The surface this binder covers is a patch of helices and adjoining loops, mixing polar, charged and hydrophobic side chains, on a DUF3240 domain-containing protein from an unclassified Helicobacter. The binder is a nanobody, numbered sequentially rather than by an antibody scheme. All structures and binding effects here are computed predictions, not measurements.

Target sequence, possibly one domain of the protein: MVMLDIHIKSIFKDNIVDLFLEHGYNDFFYIDSQKYASKTLLASDKERVSGRQEFALIKFYVDEVEAQNVAALVLKHFEHAKVYKIECSCVICHFEPKNTN

Starting nanobody: QVQLQESGGGLVQAGGSLRLSCKASGILFRRRNTTWYRQAPGKERELVALIFRNGDIVTVDSVKGRFTISRDNVQNTVYLEMNNLKPEDTAVYYCNAHLAGTGIDYWGQGTQVTVSS

Predicted complex (target, then binder):
């Protein structure tokens, strides 16, 4: 199992969520986040006051093949997104039956 | 019983073309994401091209413009058309069918592609 951490500027958050839903991905975590940045990267009054950029962090906990599929999809559509992969295991998971046809 | 069977590999001169096929039984490609992977000797298996169940396609930069993935839902077959082949394309090519949102996938046995210079 892997955890994918997808970091993207907040302005793209609705677009990336729509992309995932269009491809049948509806089981991921969404977290509002902020990234510390230099003054030259700060573009809004809110960012300039805080010293931070507004980001979204999206997390998938998936097998390796699905992780590669999701990462490939993100790279095609959001070339400035950053995607990190961390190997992990689930200590406690429950599975609900899904329609497979 | 689910089976994926690759075919169409072989020996080809640099600049040549091949079409790989992955035929499935026991599952439907129209309901799965299908990926072509390749593995050269001494290297890790790498993603080459992907077709999502909704028909969206991703191709890696190293083969973009040369390789084309496609799916025939009637024949339940996924293809990889490989043009302008280079010696660095030499590898065993595998197809994978993955059910999105699950850990359920299937692999073919692979087909060898050898590109001579």
């Amino acid at each position: 199992m892997v955890m994918l951490d997808i970091h993207i500027k907040s302005i793209f958050k609705d677009n990336i969520v729509d992309l995932f839903l269009e491809h049948g991905y509806n089981d991921f975590f969404y977290i509002d986040s902020q990234k510390y940045a230099s003054k030259t990267l700060l573009a809004s009054d809110k960012e300039r006051v805080s010293g931070r950029q507004e980001f979204a962090l999206i997390k998938f906990y998936v097998d390796e093949v699905e992780a590669q599929n999701v990462a490939a999809l993100v790279l095609k559509h959001f070339e400035h997104a950053k995607v990190y992969k961390i190997e992990c295991s689930c200590v406690i998971c429950h599975f609900e039956p899904k329609n497979t046809n | 019983q689910v089976q994926l069977q690759e075919s169409g590999g072989g020996l080809v001169q640099a600049g040549g073309s091949l079409r790989l096929s992955c035929k499935a039984s026991g599952i439907l490609f129209r309901r799965r994401n299908t990926t072509w992977y390749r593995q050269a000797p001494g290297k890790e298996r790498e993603l080459v091209a992907l077709i999502f169940r909704n028909g969206d396609i991703v191709t890696v930069d190293s083969v973009k413009g040369r390789f084309t993935i496609s799916r025939d839902n009637v024949q339940n077959t996924v293809y990889l058309e490989m043009n302008n082949l280079k010696p660095e394309d030499t590898a065993v090519y595998y197809c994978n069918a993955h059910l999105a949102g699950t850990g359920i996938d299937y692999w073919g046995q692979g087909t060898q592609v050898t590109v001579s210079s």

Each round makes swaps in the nanobody and compares the result with the parent, the best design so far.

## Round 1

Q: What does T35N do in CDR1?

A: The calculation favors it, and it becomes the parent. Asn35 hydrogen-bonds to the target's Asn69, as Thr35 did. An amide facing an amide may suit this spot better, though the contacts alone do not explain the gain.

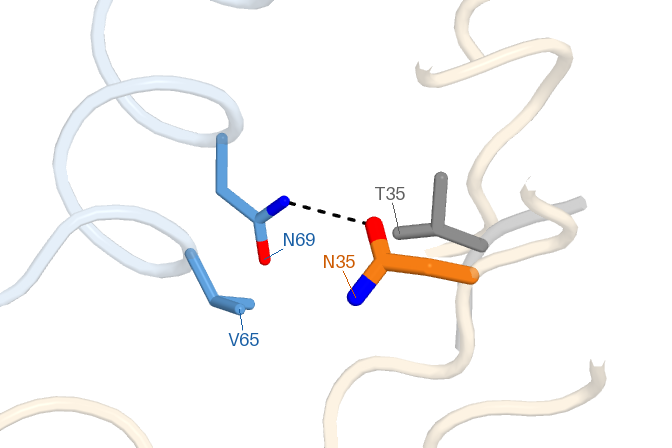
T35N beside target Val65 and Asn69, with the old side chain gray, the new one orange and target residues blue. Dashes in these pictures mark polar contacts in a single prediction; the text counts only contacts that most of the models share.

## Round 2

Q: How does D56E+A100P, in CDR2 and CDR3, fare?

A: It outperforms the parent in silico, and both swaps carry forward. Asp56 bonded to the target's His23 and formed a salt bridge with Lys76. The longer Glu56 hydrogen-bonds to both His23 and His77 and rests against Lys76. Pro100 lies on target Tyr25, as Ala100 did, and may stiffen its loop. Neither swap can be credited alone.

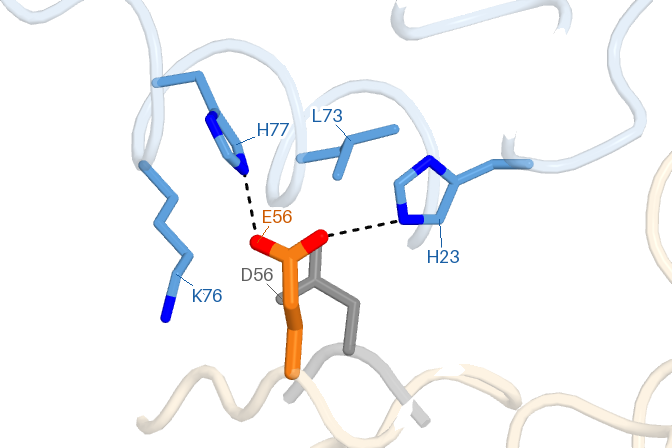
D56E with target His23, Leu73, Lys76 and His77.

## Round 3

Q: What follows from F52G+E56D in CDR2?

A: It is a far poorer predicted binder, with no reliable placement on the target. Glycine removes the ring that covered target His23 and Leu73, while aspartate shortens the acid at 56. Earlier designs docked with Asp56, so the missing ring is the likelier cause.

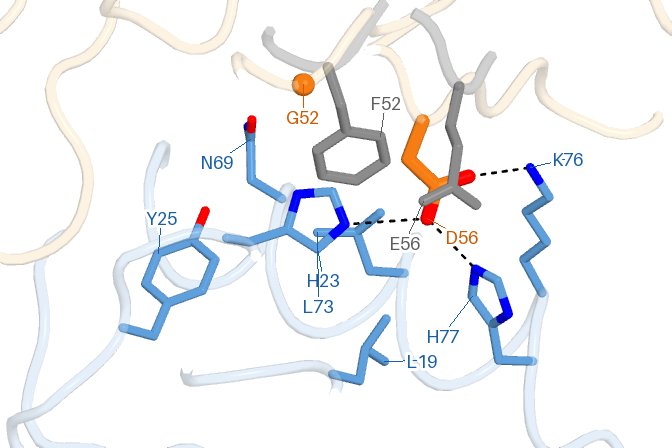
F52G+E56D with target residues including His23, Leu73, Lys76 and His77.

## Round 4

Q: What about H98N in CDR3?

A: The prediction is about level, so the parent stays. His98 lay against target Val65 and Glu66 and hydrogen-bonded to the latter. The smaller Asn98 keeps only Val65, but the backbone of binder Gly103 now bonds to Glu66, perhaps compensating.

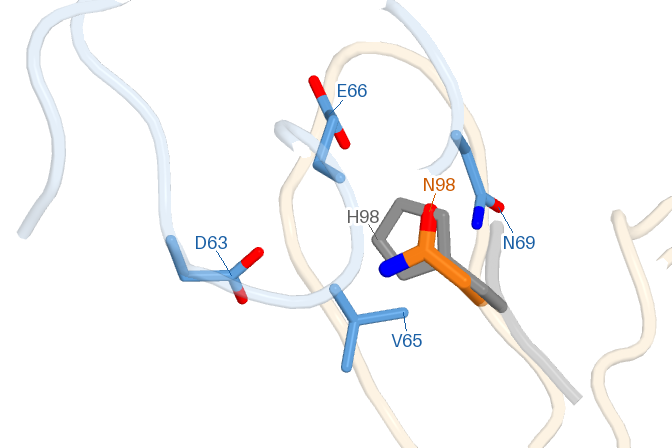
H98N with target Asp63, Val65, Glu66 and Asn69.

## Round 5

Q: How does N33G+G101L, in CDR1 and CDR3, compare?

A: The calculation strongly disfavors it and yields no dependable pose. Asn33 had hydrogen-bonded to target Tyr25 and Asn69, which a glycine has no side chain to do. Leucine adds bulk where the backbone of Gly101 bonded to target Glu66. Either swap could be responsible.

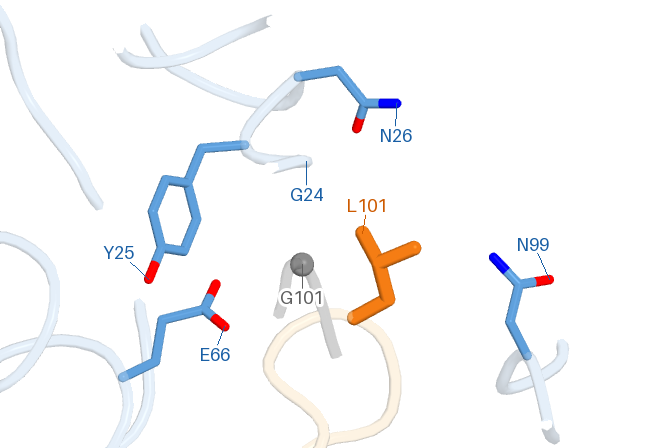
G101L laid onto the parent's pose, near target Gly24, Tyr25, Asn26 and Glu66.

## Round 6

Q: What comes of V58I+G101Y, in CDR2 and CDR3?

A: It performs much like the parent in silico and is not kept. Ile58 adds target Leu73 to the Ala72 and Lys76 that valine touched. Tyr101 retains the backbone bond to Glu66, lies on target Tyr25 and Asp27, and bonds to the backbone of Asn26 and Asp27. Binder Asn33 meanwhile loses its bond to Asn69. Since a large residue can fit at 101, suspicion for round 5 shifts toward N33G.

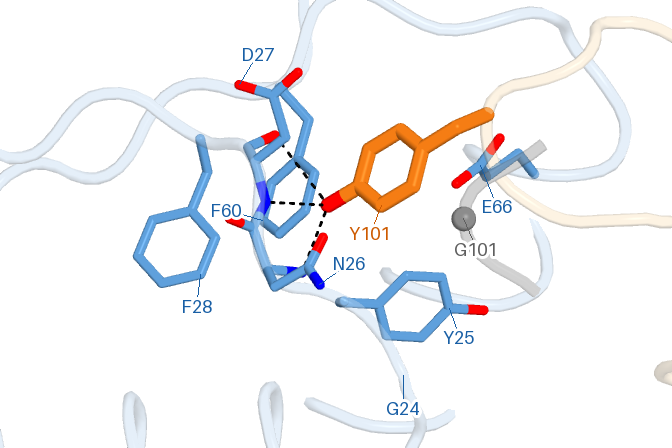
G101Y with target residues including Tyr25, Asn26, Asp27 and Glu66.

## Round 7

Q: Does G55A in CDR2 make a difference?

A: Predicted binding is essentially unchanged, and the parent stands. Neither glycine nor alanine has a lasting contact with the target here, and the loop apparently accommodates the added methyl.

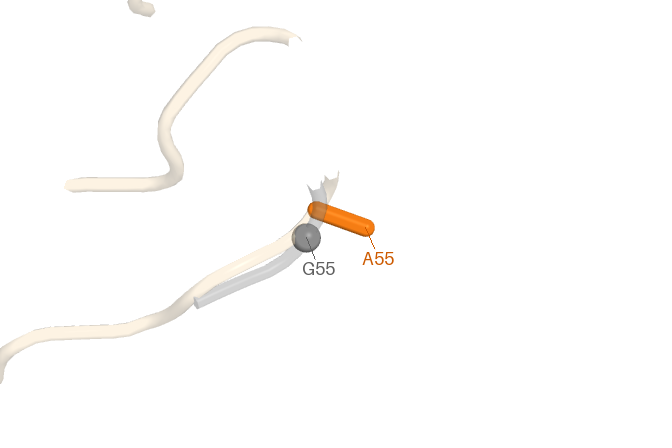
G55A, with no target residue near enough to draw.

## Round 8

Q: And L28S in CDR1?

A: The calculation is indifferent, so Leu28 remains. Neither residue steadily touches the target, which probably explains why trading a hydrophobic side chain for a small polar one matters so little.

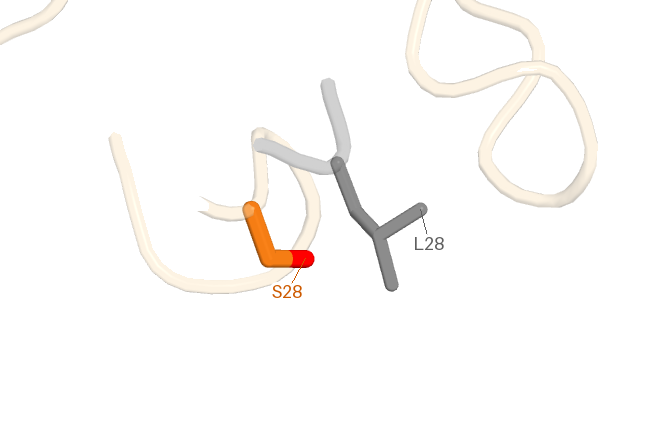
L28S, with no target residue within drawing range.

## Round 9

Q: What happens with E56Y in CDR2?

A: It underperforms badly in silico and has no trustworthy pose. Glu56 bonded to target His23 and His77 beside the positively charged Lys76. Tyrosine is neutral, bulky and more rigid, so this lone swap suggests that the site needs an acid, has no room for a ring, or both.

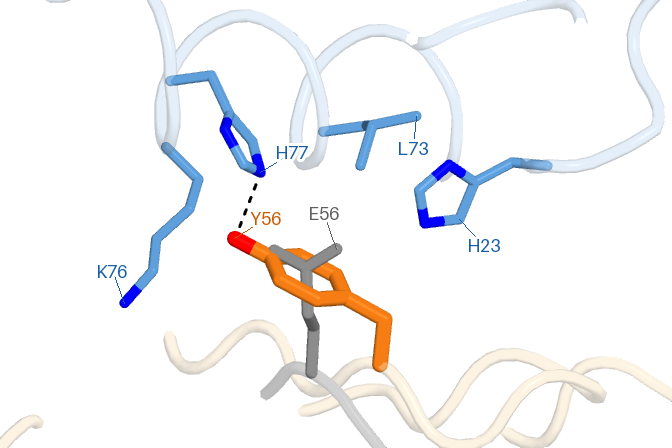
E56Y with target His23, Leu73, Lys76 and His77.

## Round 10

Q: Where does F52Y+E56A in CDR2 lead?

A: To a much poorer predicted binder, whose position on the target is uncertain. Tyrosine adds a hydroxyl to the ring that sat on target His23 and Leu73, and alanine cannot make glutamate's bonds to His23 and His77. Losing the acid would fit round 9, but the hydroxyl may also contribute.

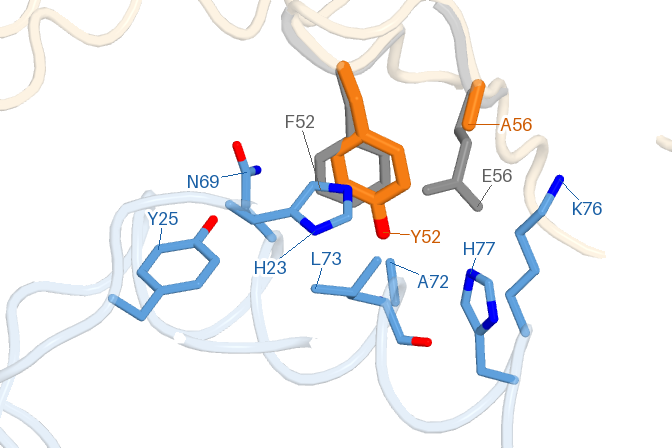
F52Y+E56A laid onto the parent's pose, near target His23, Leu73, Lys76 and His77.

## Round 11

Q: What is the effect of D105Q in CDR3?

A: This variant is a better predicted binder and becomes the parent. Asp105 touched target Val65 but sat close to Asp63, another negative charge. Neutral Gln105 only grazes them, which plausibly relieves repulsion. Binder His98 switches its hydrogen bond from Glu66 to Asp63, and framework Tyr37 settles against Val65.

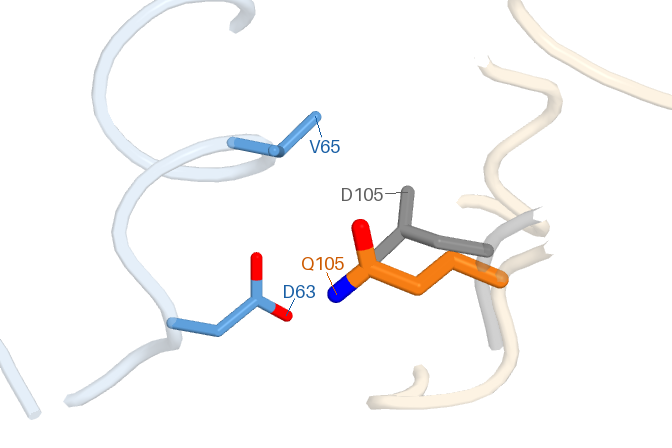
D105Q with target Asp63 and Val65.

## Round 12

Q: What if N35T restores the original CDR1 residue?

A: It is disfavored by the calculation, and Asn35 stays. Threonine still hydrogen-bonds to target Asn69, but framework Leu47 loses contact with target Gln68. As in round 1, having the bond is not the whole story, and asparagine may offer better geometry.

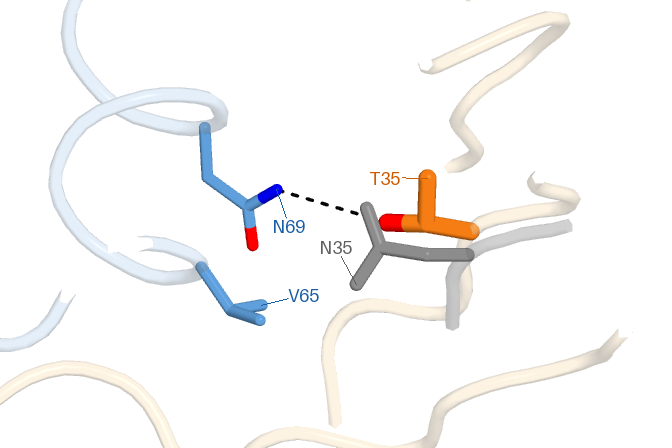
N35T with target Val65 and Asn69.

## Round 13

Q: How does N35G+G103T, in CDR1 and CDR3, turn out?

A: It underperforms the parent in silico. Gly35 gives up the bond to target Asn69, while Thr103, like the glycine before it, merely brushes Asp63. Binder Tyr37 leaves Gln68 to bond with Asn69, and binder Glu44 comes near the like-charged target Glu87. The vacancy at 35 may drive this rearrangement, though the swaps are not separated.

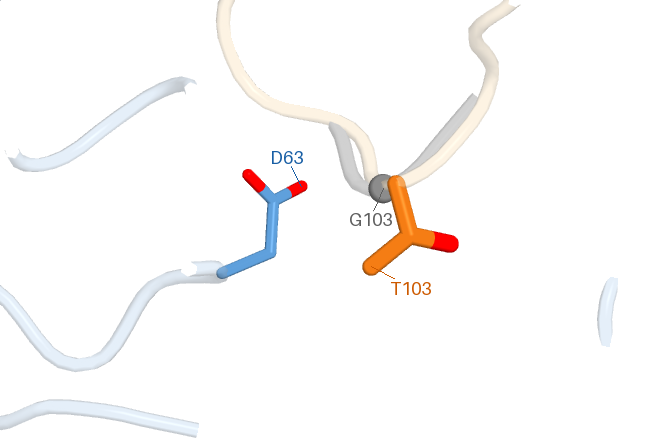
G103T near target Asp63.

## Round 14

Q: What does N35S+I57Q, in CDR1 and CDR2, bring?

A: The pair makes a poorer predicted binder and is dropped. Ser35 seems too short to hold target Asn69, and binder Tyr37 and Leu47 no longer nestle against Gln68. Gln57 keeps isoleucine's backbone bond to target Lys76, so the change at 35 is the more likely cause.

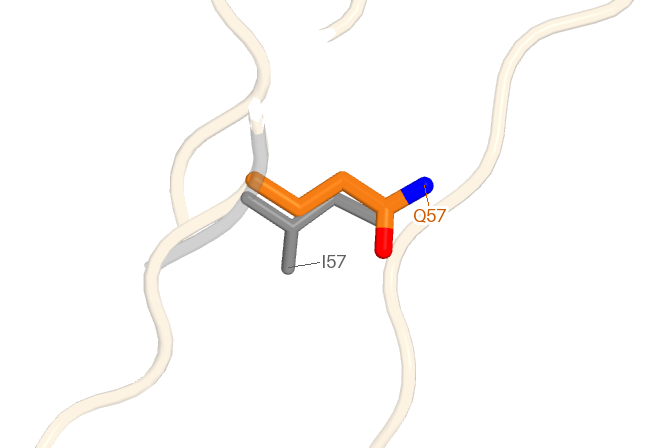
I57Q, with no target residue close enough to draw.

## Round 15

Q: Does R32K in CDR1 matter?

A: The result is a tie in silico, leaving the parent in place. Lysine preserves the positive charge, and neither side chain holds a consistent contact with the target.

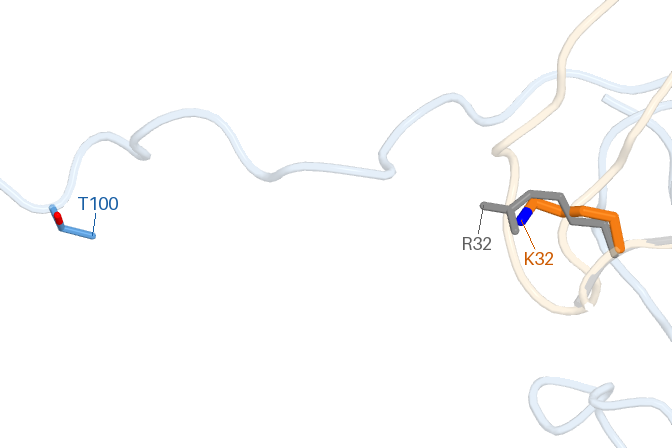
R32K near target Thr100.

## Round 16

Q: How about R53S in CDR2?

A: The calculation shows no real preference, so Arg53 is retained. Arginine only skimmed target Glu22, His23 and Gly24, and serine makes no stable contact. Neighboring binder residues pick up a little, Phe52 with Tyr25 and Asn54 with the Glu22 backbone.

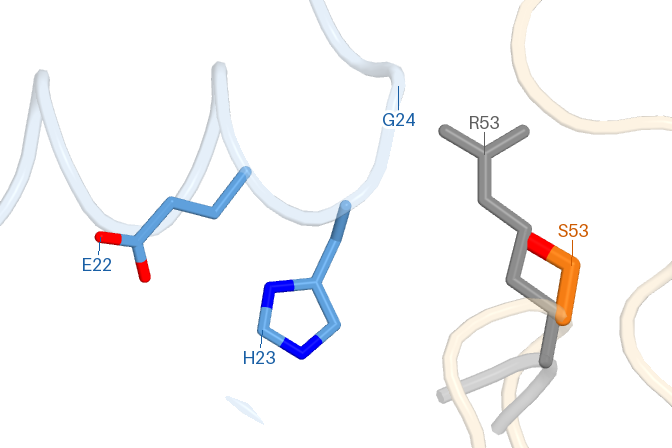
R53S with target Glu22, His23 and Gly24.

## Round 17

Q: And R53Y at the same CDR2 position?

A: Predicted binding is about the same, and the parent is kept. Unlike arginine, Tyr53 hydrogen-bonds to the backbone of target Glu22 and Gly24 and lies against His23 and Gly24. Binder Leu47 loses Gln68, however, and the added contacts bring no net gain.

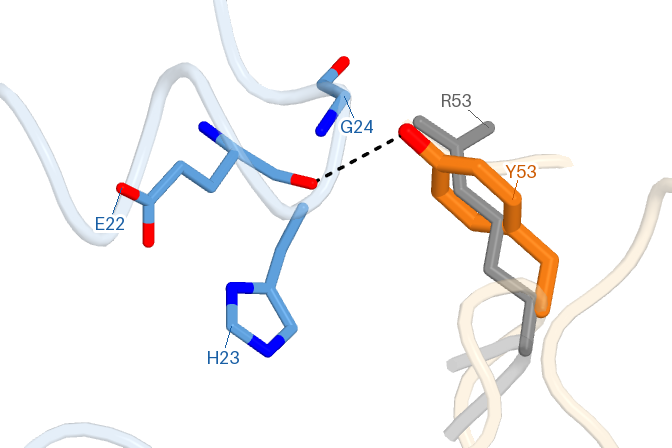
R53Y with target Glu22, His23 and Gly24.

## The resulting design

The best design overall is the one from round 11, carrying T35N+D56E+A100P+D105Q. It is a far better predicted binder than the start, and its interface is modelled with confidence.

Final nanobody: QVQLQESGGGLVQAGGSLRLSCKASGILFRRRNTNWYRQAPGKERELVALIFRNGEIVTVDSVKGRFTISRDNVQNTVYLEMNNLKPEDTAVYYCNAHLPGTGIQYWGQGTQVTVSS

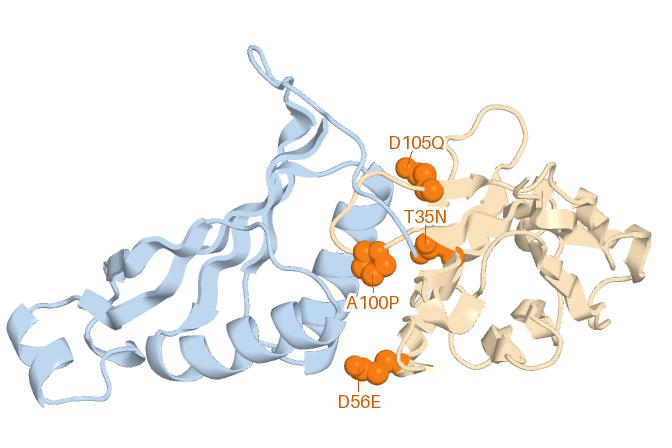
The final complex, with the target pale blue, the binder pale orange and side chains that differ from the start as orange spheres.

## What this target wants

Around the target's His23, Lys76 and His77, the predictions favor an acid at binder position 56. In the final model, glutamate bonds to both histidines and forms a salt bridge with the lysine. Beside it, Phe52 covers target His23, Asn69 and Leu73, and Val58 covers Ala72 and Lys76. Tyrosine at 56 is best avoided, and replacing Phe52 looks risky, although it was only tried alongside a swap at 56.

At target Asn69 and Tyr25, the predictions favor amides at binder positions 35 and 33. Asn35 outperforms threonine, and variants with serine or glycine there also fall behind. The case for Asn33 rests on a paired swap, as does that for Pro100 against Tyr25.

Around target Val65 and Gln68, framework Tyr37, Leu47 and Trp107 supply aromatic and hydrophobic surface. Near the acidic Asp63 and Glu66, the predictions favor hydrogen-bond donors, such as His98 and the Gly101 backbone, with neutral glutamine rather than aspartate at 105.

The swaps tried at binder positions 28, 32, 53 and 55 change little, and extra contacts at this target's edges do not by themselves improve predicted binding.